This site asks a binder to cover two kinds of surface: a helical stretch with exposed nonpolar side chains beside acidic ones, and a patch of strands and loops where aromatic rings mix with polar groups. The target is a KTSC domain containing protein from an uncultured Caudovirales phage.

Target sequence: MAHYSFLDDKSIVTEVITGIDETQLIEGLDPETWYSNFRGQKCVRTSYNSKIRYNYAGIGYTYDPDADAFIAPRPECGHKELFLNDLFKWNCQGCELEAKKMLDEA

Starting 82-residue minibinder: GRKKEIFEAITEHFFYLDEKGEPVSEKDKKELYNNVAKFLTKKEKKLFKKAIKDFFSGNFVVSNLYYDLVQFLKIVSKILSQ

Predicted structure:
Amino acid sequence: MAHYSFLDDKSIVTEVITGIDETQLIEGLDPETWYSNFRGQKCVRTSYNSKIRYNYAGIGYTYDPDADAFIAPRPECGHKELFLNDLFKWNCQGCELEAKKMLDEA
Amino acid sequence: GRKKEIFEAITEHFFYLDEKGEPVSEKDKKELYNNVAKFLTKKEKKLFKKAIKDFFSGNFVVSNLYYDLVQFLKIVSKILSQ
């Protein structure tokens, strides 16, 4: 079994399903092509075991084909020191400090 | 105090969820509840269970660890202040 994301016109994930093994053909087509034709949406396989593409796709994520990564929505924390790390995950020093302060003051 | 115990348990669980990188499962939600419930009143348990359900709805993945953690801790802090 493999997982498949479906993208809207802005490359945003609208659905993730469990589908056929990626090595099998459906009507002579690879699964991404077949699922894409069936749904009328671009289909991109996703995996959480790091065999392909960065990050497991979530609804609302953006697929970046240059990075070959699913990128979570930008956090709306308001901090200036927000960046994507080498694994294409959001990092925010301000959020980290805020979490530490909440724990220290608890 | 109990608030610190609760926040530490939640934080440890969020680190686990972030390292896992998978959609939060029903088992993961149950473990979070069980780790925290022993510190909660009956009313707080009901509110906490709903907070877990709402926060991790859909195929939620912890991907912005500290942002996600802060948002959830704020929800829990509000529960504890009632």
């Amino acid at each position: 079994m493999a997982h498949y994301s479906f993208l809207d016109d802005k490359s945003i994930v609208t659905e993730v399903i469990t589908g056929i093994d990626e090595t099998q053909l459906i009507e002579g087509l690879d699964p991404e092509t077949w699922y894409s034709n069936f749904r009328g949406q671009k289909c991109v396989r996703t995996s959480y075991n790091s065999k392909i593409r960065y990050n497991y796709a979530g609804i609302g994520y953006t697929y970046d084909p240059d990075a070959d990564a699913f990128i979570a929505p930008r956090p709306e924390c308001g901090h200036k020191e927000l960046f994507l790390n080498d694994l294409f995950k959001w990092n925010c020093q301000g959020c980290e400090l805020e979490a530490k302060k909440m724990l220290d003051e608890a | 105090g109990r608030k610190k115990e609760i926040f530490e348990a939640i934080t440890e669980h969020f680190f686990y969820l972030d390292e896992k990188g998978e959609p939060v499962s029903e088992k993961d939600k149950k473990e979070l509840y069980n780790n925290v419930a022993k510190f909660l009143t009956k009313k707080e348990k009901k509110l906490f269970k709903k907070a877990i359900k709402d926060f991790f709805s859909g195929n939620f993945v912890v991907s912005n660890l500290y942002y996600d953690l802060v948002q959830f801790l704020k929800i829990v802090s509000k529960i504890l202040s009632q």

All structures and binding effects here are computed, not measured, and may be mistaken. The starting design is the first running best.

## Mutant 1: Helices 1 and 4

In the model, does E8Y/D18N/K74R tighten or loosen the complex? Binder E8 grazes target L103, while D18 and K74 form salt bridges with target K89 and E98.

The predicted complex is far looser. No reliable pose emerges, so contacts cannot show which mutation is responsible.

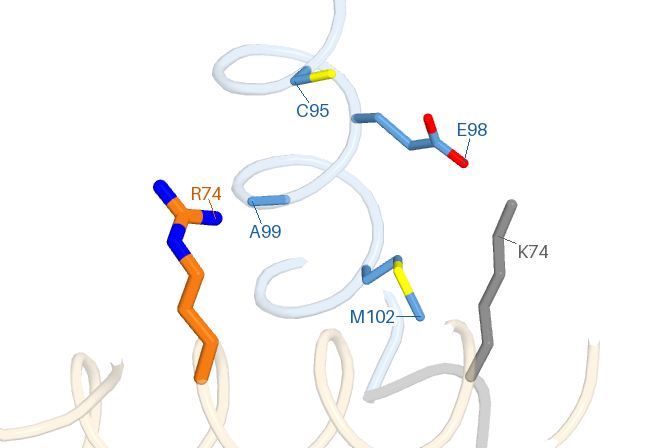
K74R, laid onto the earlier design's pose near target E98 and M102, with the old side chain gray, the new one orange and target residues blue. Dashes in these pictures mark polar contacts in a single prediction; the text follows the consensus of the predictions, so the two can differ.

## Mutant 2: Positions 8, 22 and 66

Is E8D/E22K/Y66A a better binder than the running best? Besides E8 near target L103, this changes E22, against target Y48, and Y66, against target C95 and E96.

No, they are predicted to be on par. All three keep their partners, suggesting that the ring at 66 is dispensable.

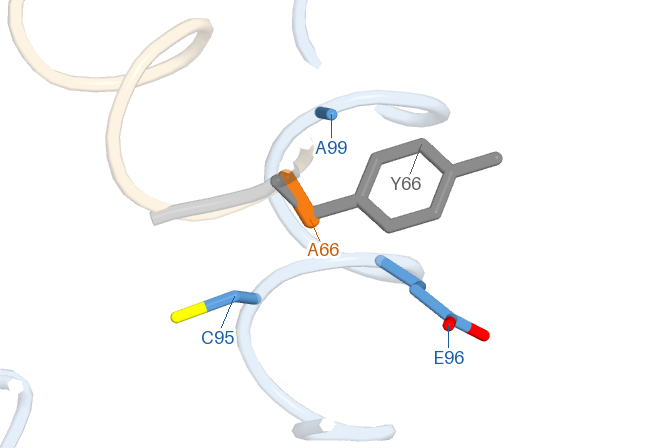
Y66A beside target C95, E96 and A99.

## Mutant 3: The loop and helix 4

Does E22L/P23V/L73M leave binding better or worse? The original residues rest on target Y48, Y56 and M102, respectively.

Neither; predicted binding is about equal. L22 keeps Y48, V23 shifts to Y48, and M73 adds target A99, an apparently even trade of nonpolar contacts.

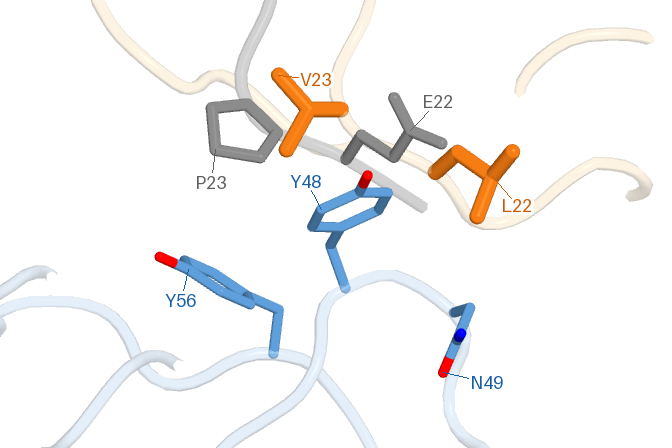
P23V and E22L near target Y48 and Y56.

## Mutant 4: Position 63

Is S63N a stronger binder than the running best? This loop serine only brushes target Y61, A72, K89 and W90.

No, it is predicted to be equivalent. N63 hydrogen-bonds to Y61 and lies against A72 and K89, perhaps only repaying the cost of shedding water from its amide.

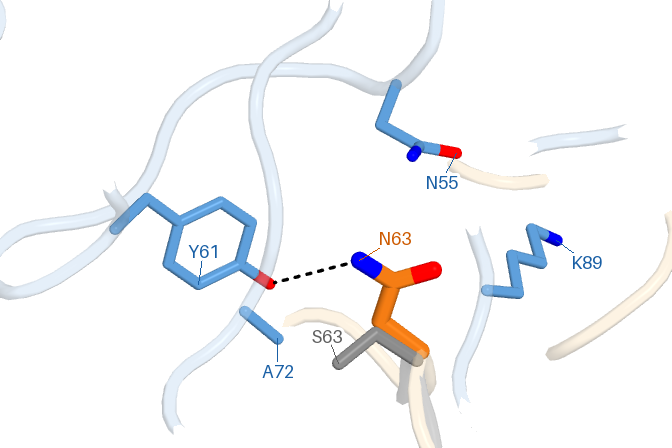
S63N among target Y61, A72 and K89.

## Mutant 5: Positions 15, 57 and 77

Does F15M/S57G/S77A tighten or loosen the complex? None of these binder residues touches the target consistently.

Neither; the modelled complex holds about as well. The replacements also stay clear of the target, which probably explains the indifference.

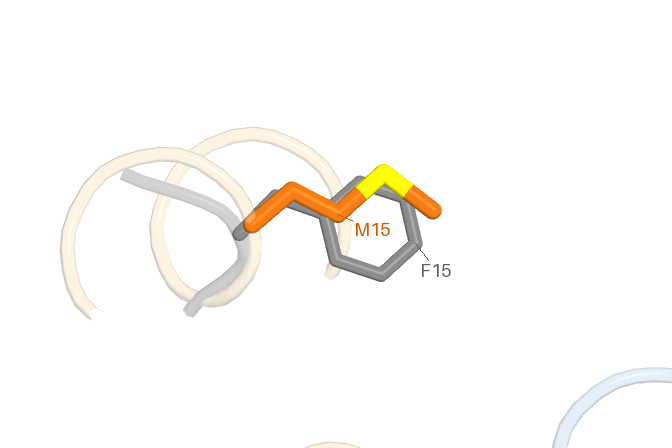
F15M, with no target residue close enough to draw.

## Mutant 6: Helix 1 and the loop

Does F7R/T11I/E22M make a better binder? F7 covers target M102 and A106, T11 meets target L103, and E22 leans on target Y48.

No, the prediction is poorer. I11 and M22 keep their partners. R7 contacts M102 and L103 and hydrogen-bonds to the M102 backbone, but leaves A106, and binder K4 loses its backbone bond to L103. A charge may suit this nonpolar patch badly, though R7 is not tested alone.

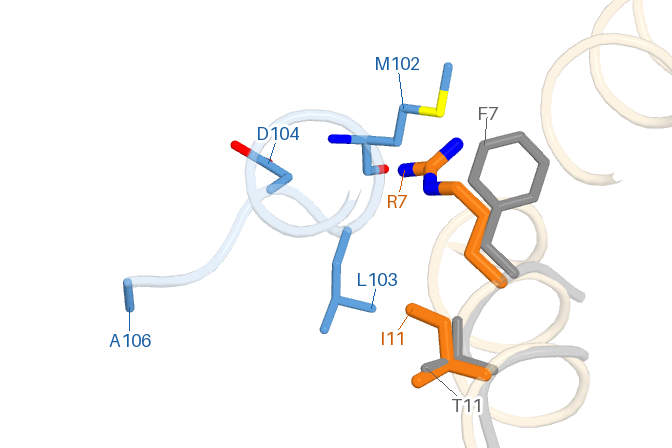
F7R and T11I near target M102, L103 and A106.

## Mutant 7: Positions 7, 22 and 23

Is binding better or worse with F7W/E22L/P23Y? F7 lies on target M102 and A106, E22 on target Y48, and P23 on target Y56.

Neither; it is computed to be about equal. W7 keeps both partners, adds L103 and hydrogen-bonds to the M102 backbone. L22 and Y23 both touch Y56. These extra contacts bring no evident benefit.

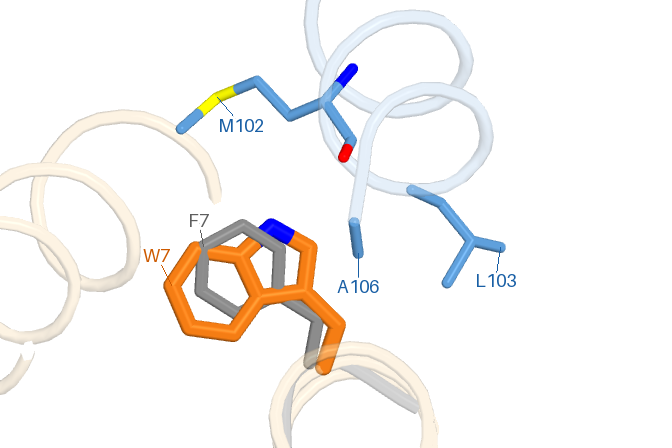
F7W against target M102, L103 and A106.

## Mutant 8: Position 23

Is P23S stronger than the running best? The proline sits against target Y56.

No, the model rates them equivalent. Serine hardly reaches Y56, so that contact probably contributes little.

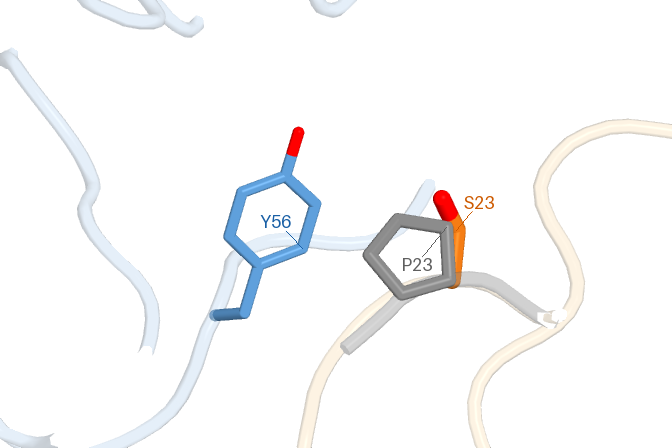
P23S beside target Y56.

## Mutant 9: Position 64

Does N64S tighten or loosen the complex? This loop asparagine nestles against target P75 and W90.

It tightens the predicted complex and becomes the running best. S64 hydrogen-bonds to the W90 backbone, and binder D18 gains a backbone-mediated bond with target K89. A shorter polar side chain may let the loop settle against this strand.

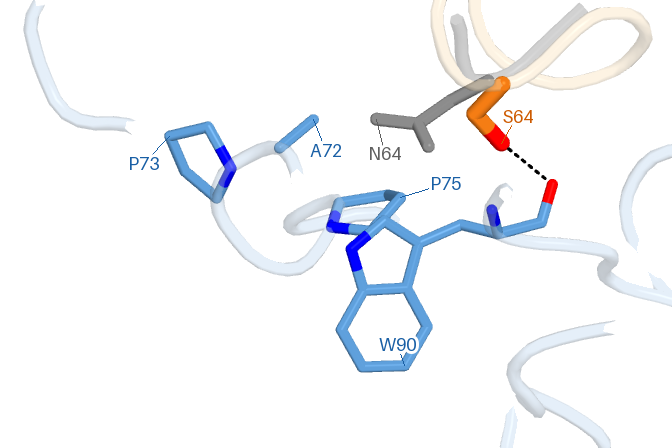
N64S near target P75 and W90.

## Mutant 10: Position 22

Is E22D a better binder than the running best, which now carries S64? E22 rests on target Y48.

No, they are on par in the model, and E22 stays. D22 keeps Y48 and hydrogen-bonds to the target N49 backbone, but water may compete for that bond.

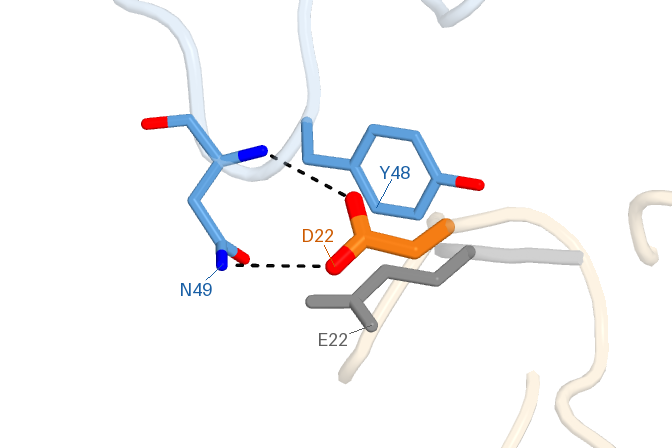
E22D beside target Y48 and N49.

## Mutant 11: Position 64 again

Does S64F leave binding better or worse? The serine hydrogen-bonds to the backbone of target W90.

Worse, by prediction. F64 touches target P75, C77, L82, W90, N91, C92 and C95 but cannot make that bond. The ring probably crowds a spot better suited to a small polar group.

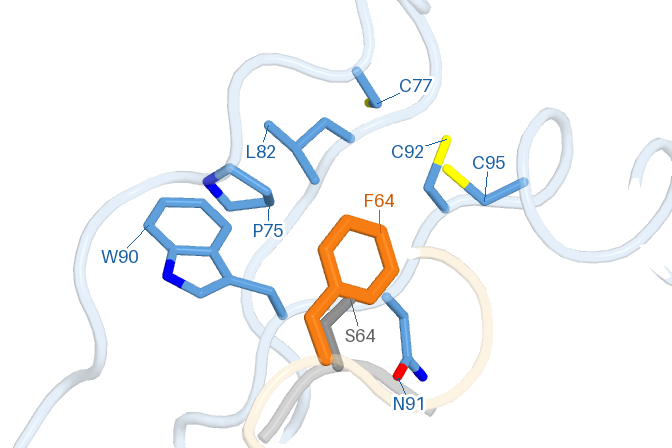
S64F among target P75, C77, W90 and C95.

## Mutant 12: Position 70

Is V70T a stronger binder? This helix 4 valine sits on target E98 and A99.

No, it is computed to be equivalent. Threonine keeps both contacts, probably because it shares valine's branched shape.

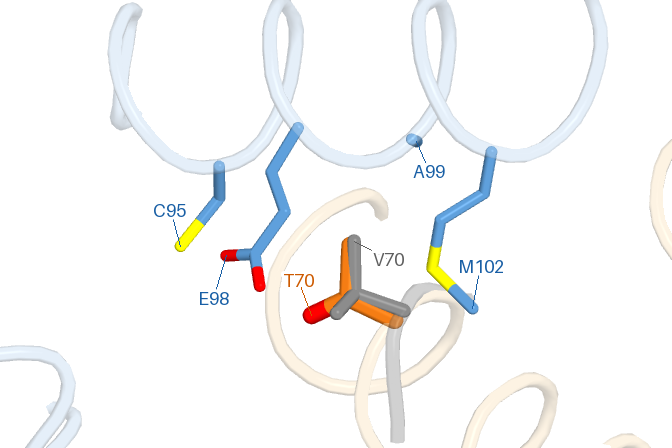
V70T against target E98 and A99.

## Mutant 13: Positions 18, 59 and 63

Does D18Y/N59D/S63N tighten or loosen the complex? D18 holds target K89 by a salt bridge and a backbone-mediated bond, N59 has no lasting target contact, and S63 skims target Y61, A72, K89 and W90.

It tightens the modelled complex, and all three mutations join S64 in the running best. Y18 lies against K89, N63 meets A72 and K89, and D59 stays clear. A ring along lysine's hydrocarbon stem may outweigh an exposed salt bridge. S63N alone was neutral earlier, but that does not isolate Y18.

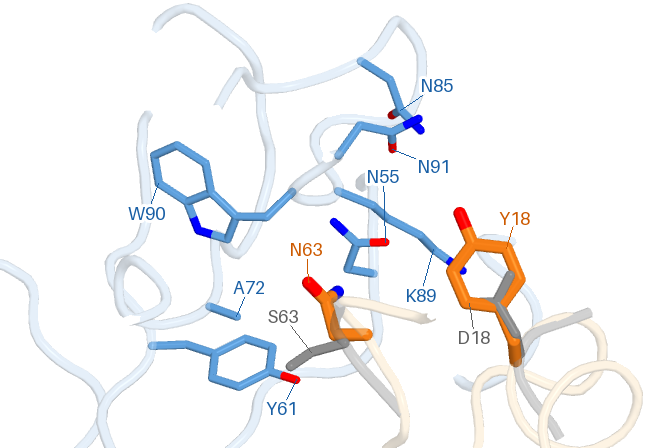
S63N and D18Y near target A72, K89 and W90.

## Mutant 14: Positions 21, 22 and 73

Is G21F/E22D/L73F better than the new running best? G21 grazes target Y56, E22 meets target Y48, and L73 meets target M102.

No, it is predicted to be poorer. F21 reaches target Y54, N55 and L87 and pairs backbones with Y56, D22 shifts to N49, and F73 adds A99, while binder N63 leaves K89. E22D alone was neutral, so suspicion falls on the added rings.

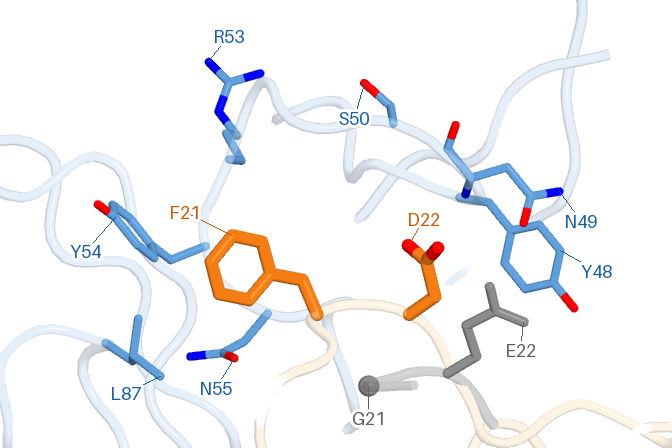
G21F and E22D near target Y48, N49, Y54 and N55.

## Mutant 15: Positions 8, 70 and 74

Is binding better or worse with E8Q/V70A/K74R? E8 brushes target L103, V70 sits on target E98 and A99, and K74 pairs with E98.

Neither; predicted binding is about equal. Q8 still brushes L103 and A70 makes only glancing contact. R74 keeps the salt bridge and adds M102, possibly offsetting the smaller residue at 70.

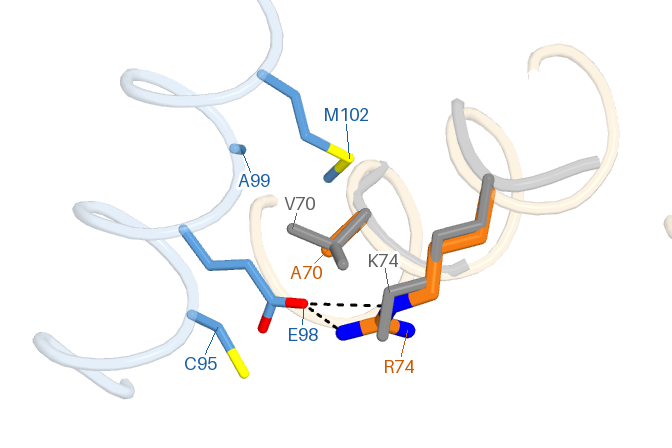
V70A and K74R near target E98, A99 and M102.

## Mutant 16: Positions 8, 23 and 73

Is E8D/P23K/L73F a stronger binder? E8 is near target L103, P23 now spans target Y48 and Y56, and L73 rests on target M102.

No, it is weaker in the model. D8 changes little, K23 loses Y56, and F73 adds L103. Both mutants carrying L73F fare worse, hinting that a rigid ring fits poorly here, though neither isolates it.

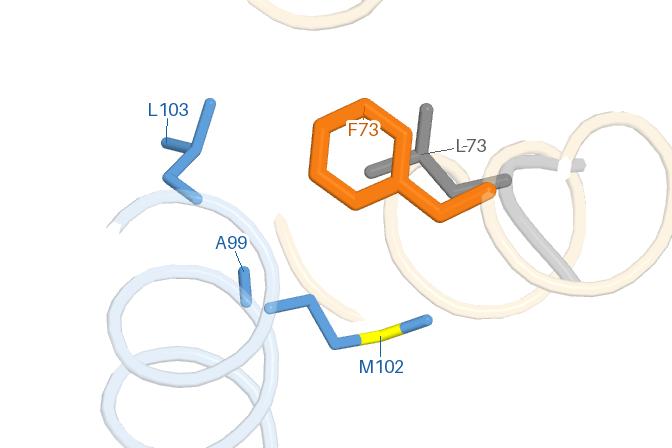
L73F near target A99, M102 and L103.

## Mutant 17: Position 7

Does F7W alone tighten or loosen the complex? In the running best, F7 covers target M102, L103 and A106.

Neither; predicted binding is essentially unchanged. W7 covers the same residues and hydrogen-bonds to the M102 backbone. Either ring seems sufficient.

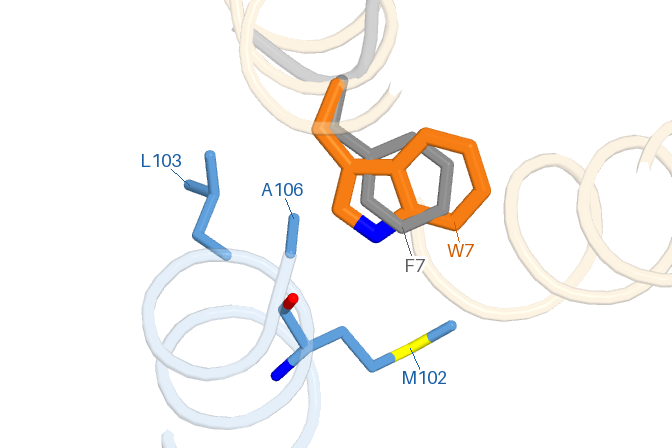
F7W over target M102, L103 and A106.

## Mutant 18: Positions 7, 11 and 69

Is F7I/T11N/L69N a better binder? F7 spans target M102, L103 and A106, while T11 and L69 lightly touch target L103 and A99.

No, the prediction is far poorer. I7 retains only L103, both asparagines lose touch with the target, and binder K4 loses its bond to the L103 backbone. Lost nonpolar cover is a plausible cause, as is disturbance of the helices by asparagine.

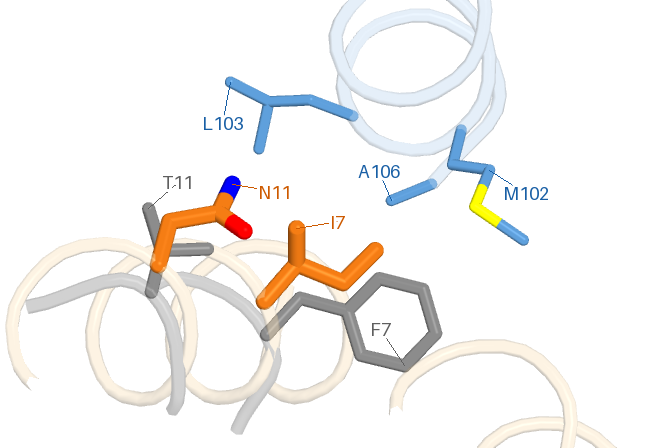
F7I and T11N near target M102, L103 and A106.

## What this target wants

The overall best is mutant 13, carrying D18Y/N59D/S63N/N64S. It is predicted to bind far better than the start, with a confidently modelled interface.

Final sequence: GRKKEIFEAITEHFFYLYEKGEPVSEKDKKELYNNVAKFLTKKEKKLFKKAIKDFFSGDFVVNSLYYDLVQFLKIVSKILSQ

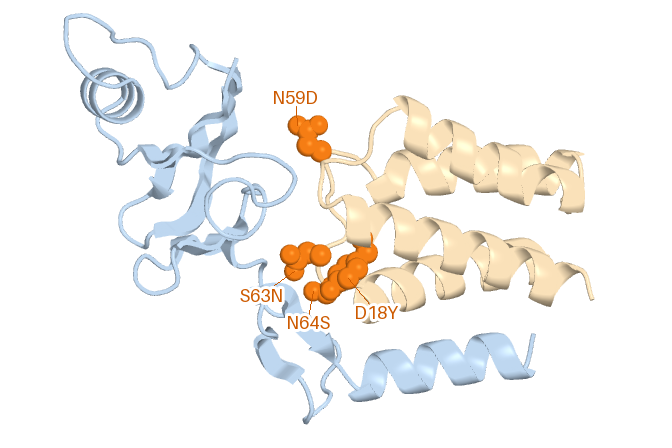
The final complex, with the target pale blue, the binder pale orange and side chains that differ from the start as orange spheres.

On the target's helical surface, the predictions favor an aromatic residue at binder position 7 over M102, L103 and A106, with K3 and K4 alongside. They favor a flexible nonpolar residue at 73 against M102 and a positive charge at 74 facing E98. Binder Y67 lies on target P75, C77 and C95, but its importance is untested.

At the strand, they favor small, polar serine at 64 near target W90, the only gain traced to a single mutation, although its hydrogen bond is not a steady contact in the final model. Y18 and N63 against target K89 are favored as a set with D59. Binder positions 22, 23, 66 and 70 accept varied side chains.

The predictions argue against a bulky ring at 64. Less certainly, since these come from combined mutations, they disfavor phenylalanine at 21 or 73, losing the ring at 7, and asparagine at 11 or 69. Extra contacts alone do not reliably improve predicted binding.